Recognition of a viral tail protein by an antibody Fv

A glutamine stands out in a loop of mostly small residues on this target, a tail protein from a viral metagenome. Its amide can donate and accept hydrogen bonds, while its stem offers a surface for packing. Structures and binding effects alike were predictions from modelled interfaces, not measurements.

Target: MKNIFSMDGVPGTTFTMTSTNASQALTAASLLSANGNRAIAALITCETNDVKFVFGTTPVSSGLGHVLGIGASIMINNSAGLKSFRFISSTADAHGVLQITPFFEPGR

Starting Fv: VH: EVQLVESGGGLVQPGGSLRLSCAASGYTDPNPIMHWVRQAPGKGLEWIGGINMVNGYKIFSPKFKGRFTISADTSKNTAYLQMNSLRAEDTAVYYCARWSNNGIDAYWGQGTLVTVSS VL: DIQMTQSPSSLSASVGDRVTITCRASSSVDSSYYHWYQQKPGKAPKLLIYSDSYLASGVPSRFSGSRSGTDFTLTISSLQPEDFATYYCQQHDSEDEPATFGQGTKVEIK

Backbone model:
Amino acid sequence: MKNIFSMDGVPGTTFTMTSTNASQALTAASLLSANGNRAIAALITCETNDVKFVFGTTPVSSGLGHVLGIGASIMINNSAGLKSFRFISSTADAHGVLQITPFFEPGR
Amino acid sequence: EVQLVESGGGLVQPGGSLRLSCAASGYTDPNPIMHWVRQAPGKGLEWIGGINMVNGYKIFSPKFKGRFTISADTSKNTAYLQMNSLRAEDTAVYYCARWSNNGIDAYWGQGTLVTVSS
Amino acid sequence: DIQMTQSPSSLSASVGDRVTITCRASSSVDSSYYHWYQQKPGKAPKLLIYSDSYLASGVPSRFSGSRSGTDFTLTISSLQPEDFATYYCQQHDSEDEPATFGQGTKVEIK
Repeated sequence: MKNIFSMDGVPGTTFTMTSTNASQALTAASLLSANGNRAIAALITCETNDVKFVFGTTPVSSGLGHVLGIGASIMINNSAGLKSFRFISSTADAHGVLQITPFFEPGR
Repeated sequence: EVQLVESGGGLVQPGGSLRLSCAASGYTDPNPIMHWVRQAPGKGLEWIGGINMVNGYKIFSPKFKGRFTISADTSKNTAYLQMNSLRAEDTAVYYCARWSNNGIDAYWGQGTLVTVSS
Repeated sequence: DIQMTQSPSSLSASVGDRVTITCRASSSVDSSYYHWYQQKPGKAPKLLIYSDSYLASGVPSRFSGSRSGTDFTLTISSLQPEDFATYYCQQHDSEDEPATFGQGTKVEIK
């Protein structure tokens, strides 16, 4: 198991995203360092309302997707997972807020 | 609530240079990219490039790379477009814009006119 | 880079007409998002449709968007006087790729 909270990962700037009734990816520009290096992991916490998420396909409100509940966190521990992550409001018009902290390789 | 205000347009002779500014206020969108888009008279919208207002990373259309540069002053929440070696075909209204990842929140300035003429 | 080919370049229509504008992307990219903008003379573009088919805030329900593969359609079900404008499709990528606009469609009063 890869532990992103070990001495290898350096936290970047936390940013937020609000879910909508349409699927969205994580903001790619916020997952890049100043030198254009991609994040290797991210910590994601959900607030306000539940969201649904998937990897590599499209989530559906009240349908396809894992529920990330209010106060729950997930760790996505590879760049491919970050790139393929998609999320949506779990229930239409009930929008959740994701708190997202990217992690970078040291020295990059 | 969000406002983008372009400035610095005007009349310039061919071969000249001009620097445009885009001042932002009321920003709450998490997408940090400020975009520059231009529109020649009677023509369509043309994307020039963008800059990450947090970390300074730049993205350019290949067409404009080299003659145009983008910079930012994050303490003033302002982006700049430096245009060099201007030609008549660079005559256009220049917009700055921001949009969220899936496009739901899109913000545009009013545009600033650049006229390149002898 | 993705090219957006929009048609027609212009059309003439009367109030009450159904108007259809199409746009084709040169390729399909899963990280791309596709939008429709309205622009009136002397004004900045205004978002109408985001992510293929979702209405932007404050946009009347006579506007709709749809997608089939790489073909995108904007429909105005019953044209109103305020709808005479130029319409653009746009692609942008959630990655750090260039954004791309279609050439535009001018909708004129008949």

Heavy- and light-chain residues carry the prefixes H: and L:, target residues carry none, and numbering is sequential along each chain. In the starting model, the glutamine, Q24, lay against H:N102 and L:Y33.

The first design, L:D30A/L:Y50G/L:S94R, changed residues that only grazed the target, at R86, at A22, and at A25 and A28, respectively. Predicted binding was weaker than for the start. No reliable pose emerged, and the loss could not be assigned to any one swap.

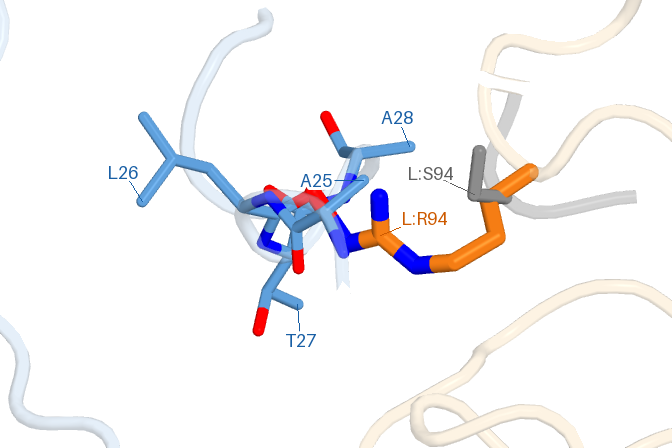
L:S94R near target A25, L26, T27 and A28, with the old side chain gray, the new one orange and target residues blue. In every panel, a dashed line is a polar contact in that particular model; a bond that most other predictions lack is treated as absent in the text.

L:Y54S removed a CDR-L2 ring that rested on N21 and A22. Predicted affinity decreased. The model could not place the variant with confidence, but serine was probably too small to cover this part of the loop.

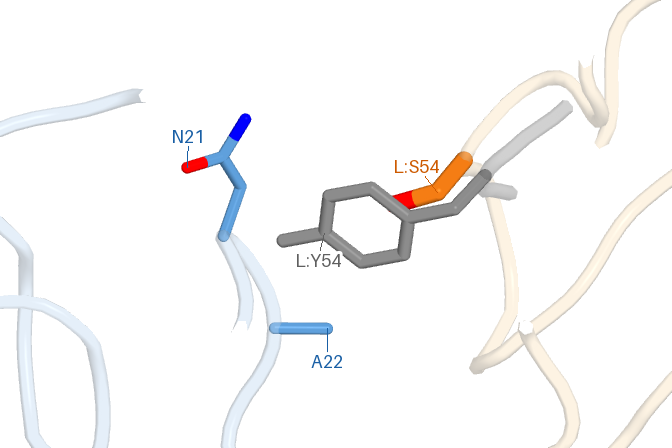
L:Y54S beside target N21 and A22.

H:N101L replaced a CDR-H3 asparagine that hydrogen-bonded to the backbone of A25. The swap was expected to hurt, and it gave no dependable pose. Leucine is similar in size but cannot hydrogen-bond through its side chain, which may have left the backbone without a partner.

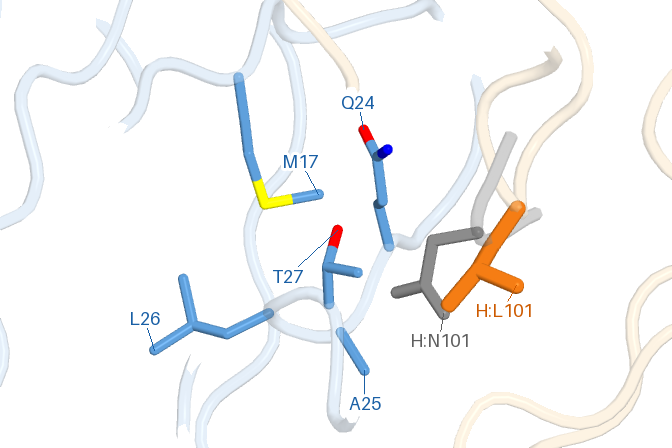
H:N101L near target M17, Q24 and A25.

In CDR-H2, H:N55D altered an amide that bonded to the backbone of L32 and S33 and lay against A34. The modelled interaction got weaker, and the pose was uncertain. Aspartate keeps the shape but loses the hydrogen-bond donor, so it would be a poor partner for backbone carbonyls.

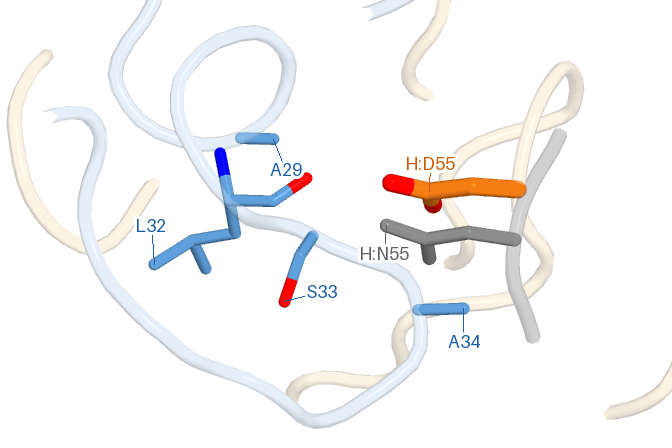
H:N55D beside target A29, L32, S33 and A34.

H:P32T/H:N101M/L:Y33V changed a proline resting on A29, the asparagine bonded to A25, and a tyrosine that both lay against Q24 and bonded to the A25 backbone. Predicted binding was reduced. Without a trustworthy pose, the loss of these hydrogen bonds was only one possible cause.

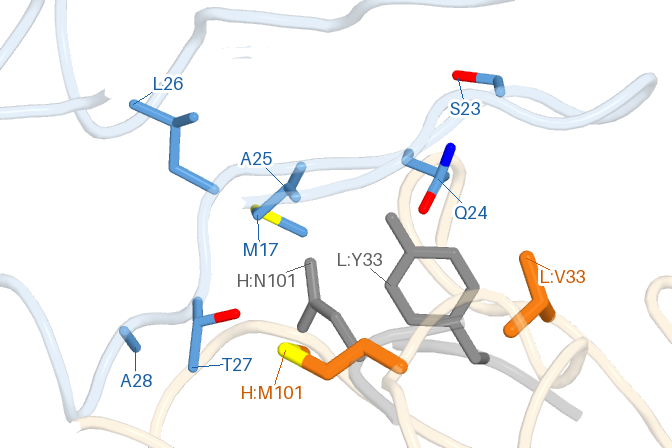
H:N101M and L:Y33V around target Q24, A25 and their neighbours.

H:N101I put a branched hydrocarbon in place of the amide bonded to A25. Predicted affinity fell, and no pose was convincing. Together with the leucine and methionine designs, this suggested that the position needed its polar group.

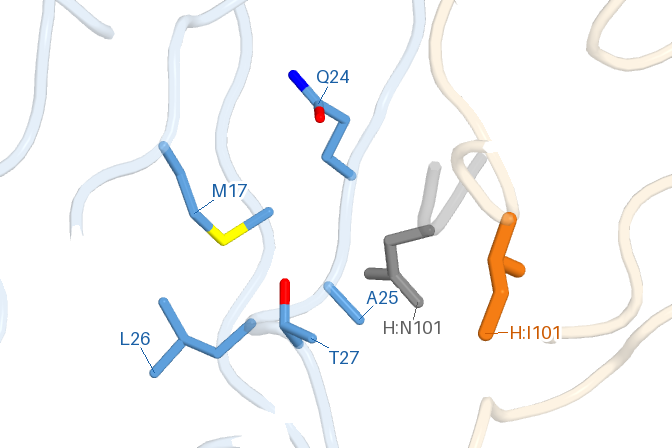
H:N101I near target M17, Q24 and A25.

H:P32K/H:I104F/L:E95M replaced residues lying against A29, T20 and K83, respectively. Predicted binding was essentially unchanged, and the start remained the running best. In a shifted pose, the lysine found no steady partner, the phenylalanine met H95, and the methionine brushed A25, L26 and A28. Heavy-chain contacts appeared at T13, F15 and T16, while others to T27 and A29 disappeared, so gains and losses may have cancelled.

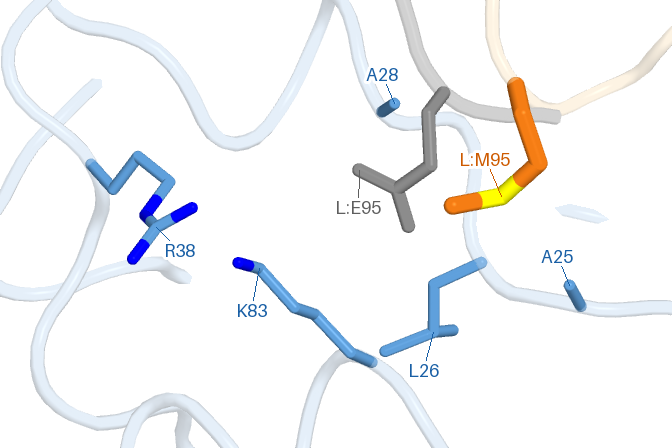
L:E95M among target A25, L26, A28, R38 and K83.

H:P30V/H:N52K/H:N102Q altered a proline against T16 and M17, an asparagine bonded to the A29 backbone, and another that bonded to T20 and touched Q24. The combination was expected to hurt. No clear pose was found; longer polar side chains may have overshot their partners, but no swap was isolated.

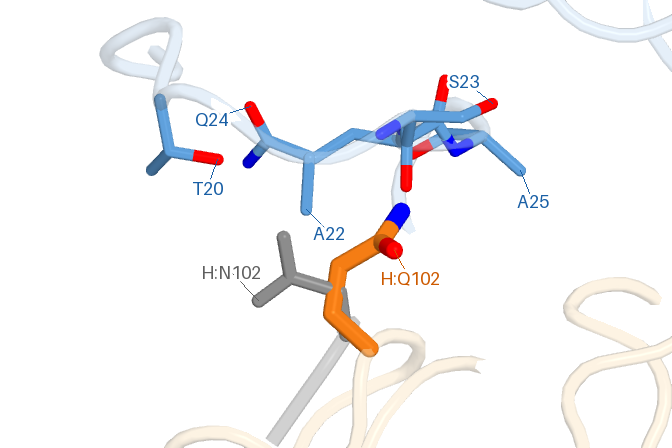
H:N102Q near target T20, Q24 and neighbouring loop residues.

L:Y50D changed a framework tyrosine that just reached A22. Predicted binding was weaker, with no secure pose. So light a contact did not explain the loss, although the ring may have supported neighbouring loops.

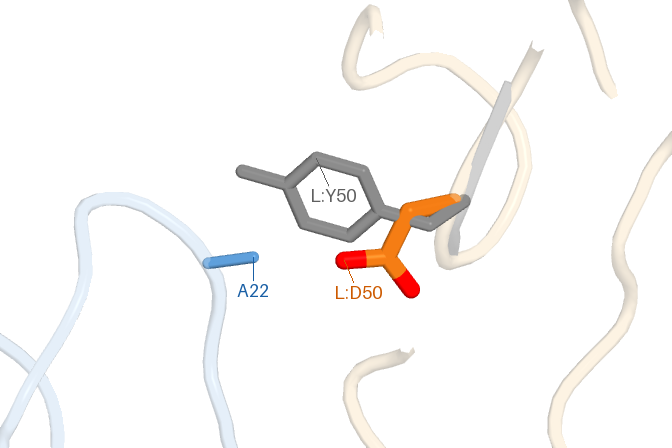
L:Y50D near target A22, with the variant laid onto the earlier design's pose.

L:S51I enlarged a CDR-L2 serine that also skimmed A22. The modelled interaction weakened, and the binder's placement became uncertain. Isoleucine may have crowded the loop or removed a useful hydroxyl.

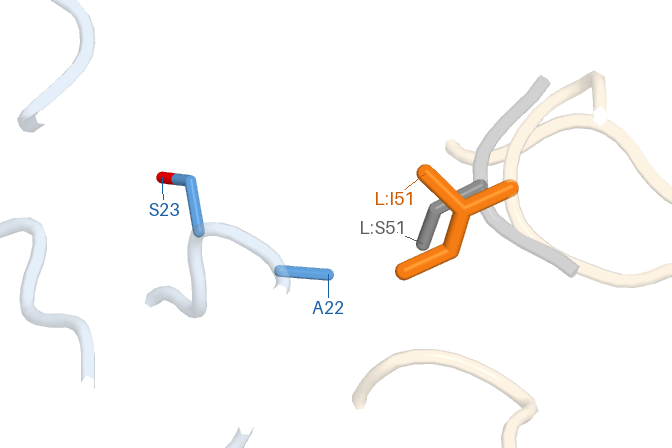
L:S51I beside target A22 and S23.

L:S31L/L:Y33K/L:Y50S changed a serine at the edge of R86, the tyrosine against Q24 and A25, and the tyrosine near A22. Predicted affinity decreased, again without a reliable pose. Every design that removed the L:Y50 ring had lost ground, though the other swaps here could have contributed.

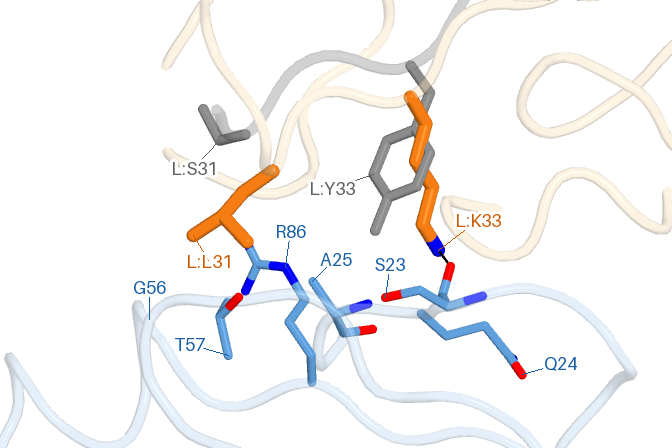
L:Y33K and L:S31L near target Q24, A25, T57 and R86.

H:D29H/H:N52H/L:Y33L replaced an aspartate with no steady contact, the asparagine bonded to the A29 backbone, and the tyrosine against Q24 and A25. Predicted binding was far stronger, and this design became the running best. The pose moved: H:H52 lay against A29 and hydrogen-bonded to S30, L:L33 kept the packing on Q24, and H:H29 brushed T16. H:N55 now bonded to the A29 backbone, H:Y57 reached A29 and H:N101 reached M17, while H:N31 left T27, and H:P32 and H:I33 left A29. Histidine combines a flat face with hydrogen-bonding nitrogens, which plausibly suited an alanine beside a serine. The gain nevertheless belonged to the swaps as a group.

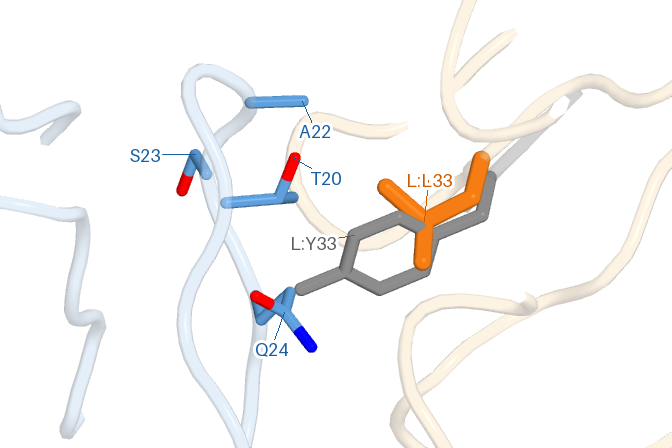
L:Y33L near target T20, A22, S23 and Q24, with the old binder laid onto the new pose.

On this running best, L:L33M exchanged the leucine against Q24 for an unbranched side chain. Predicted affinity decreased sharply. Methionine made no steady contact, H:N102 lost its packing on T20, and L:Y54 lost its hold on N21. Greasiness alone was evidently insufficient. Leucine's particular shape probably seated the loop better than flexible methionine, and perhaps better than the valine and lysine tried in combinations.

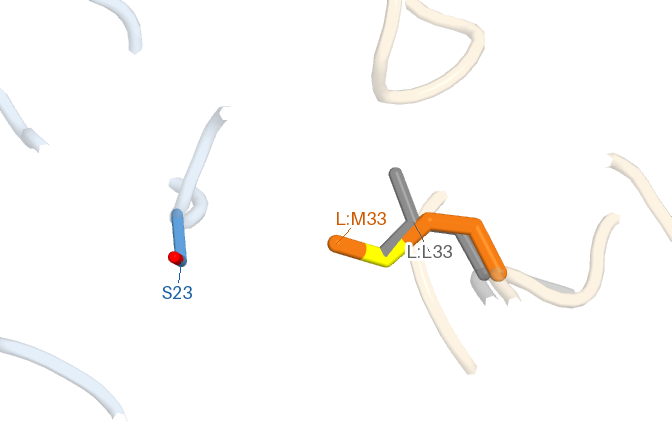
L:L33M near target S23, with the old binder laid onto the new pose.

H:P30G removed a CDR-H1 proline that by then only grazed T13 and T14. Predicted binding improved, making this the running best. Glycine merely brushed T16, and the new bonds arose in the light chain: L:S51 to N21, and L:Y54 to D93 and the A92 backbone in place of the N21 backbone. A more flexible loop, which the earlier valine would not have provided to the same degree, may have let the Fv settle differently.

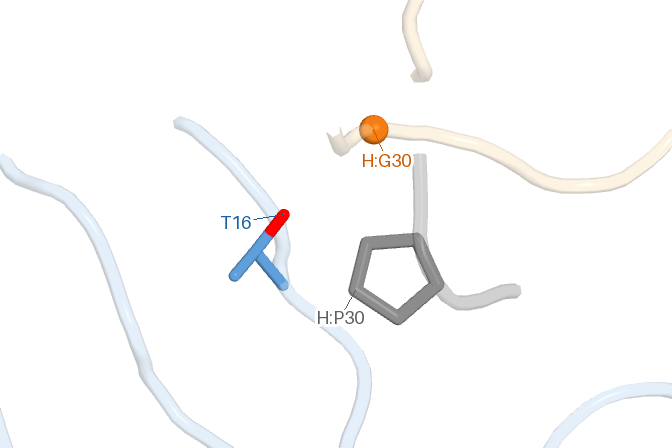
H:P30G near target T16, with the old binder laid onto the new pose.

L:P98I changed a CDR-L3 proline with no steady target contact. The modelled interaction got stronger, and the swap was carried forward into a new running best. Isoleucine made no steady contact either, and L:S94 lost its packing on Q24. The contacts did not explain the gain; an effect on loop shape was possible.

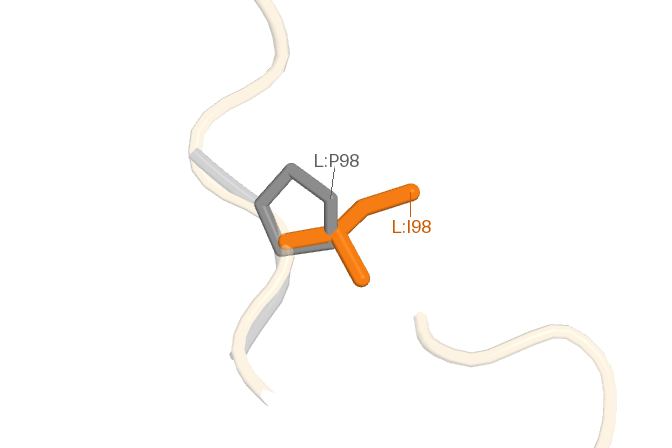
L:P98I, with no target residue close enough to be drawn.

H:P32S replaced a CDR-H1 proline that lightly touched S30. Predicted binding was about the same, and the swap was not kept. Serine had no steady partner. Elsewhere, L:Y54 gained contacts with T20 and the N21 backbone but lost its bond to D93, L:S94 regained Q24, and L:L33 left A22. These exchanges may have balanced out.

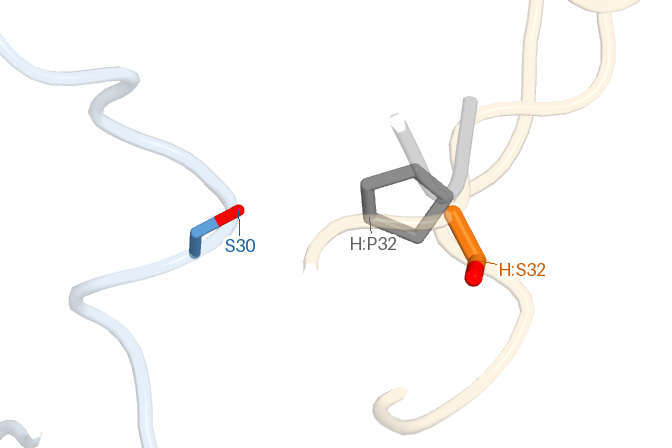
H:P32S near target S30.

The best design overall was H:D29H/H:P30G/H:N52H/L:Y33L/L:P98I, with a confidently modelled interface and far stronger predicted binding than the start.

Final Fv: VH: EVQLVESGGGLVQPGGSLRLSCAASGYTHGNPIMHWVRQAPGKGLEWIGGIHMVNGYKIFSPKFKGRFTISADTSKNTAYLQMNSLRAEDTAVYYCARWSNNGIDAYWGQGTLVTVSS VL: DIQMTQSPSSLSASVGDRVTITCRASSSVDSSLYHWYQQKPGKAPKLLIYSDSYLASGVPSRFSGSRSGTDFTLTISSLQPEDFATYYCQQHDSEDEIATFGQGTKVEIK

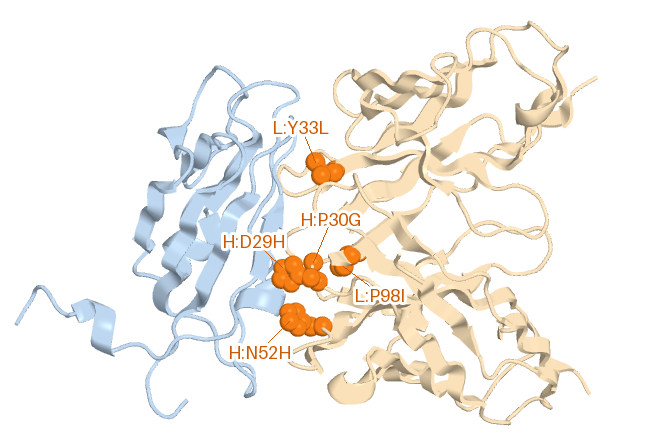
The final complex, with the target pale blue, the binder pale orange and side chains that differ from the start as orange spheres.

The predictions favored a shaped nonpolar contact surrounded by polar partners. In the final model, leucine at L:33 lay against T20, A22 and Q24. H:N101 bonded to Q24 and the T18 backbone, and H:N102 to the S19 backbone. Nearby, the small hydroxyl side chain of L:S51 bonded to T20, L:Y50 bonded to H95, and L:Y54 covered N21, D93 and H95 while bonding to D93.

Around A29, the favored arrangement was histidine at H:52 bonded to S30, a neutral amide at H:55 for the A29 and L32 backbone, and a ring at H:57. The target's basic patch was met by acids, with L:D30 forming a salt bridge to R86 and L:E95 to K83 and R86, although neither was tested alone and one combination tolerated the loss of L:E95.

Away from the main contacts, the predictions preferred glycine at H:30 and isoleucine at L:98 to proline, while H:32 tolerated serine. They argued against hydrophobic residues at H:101, aspartate at H:55, methionine at L:33, isoleucine at L:51, and small residues in place of the tyrosines at L:50 and L:54.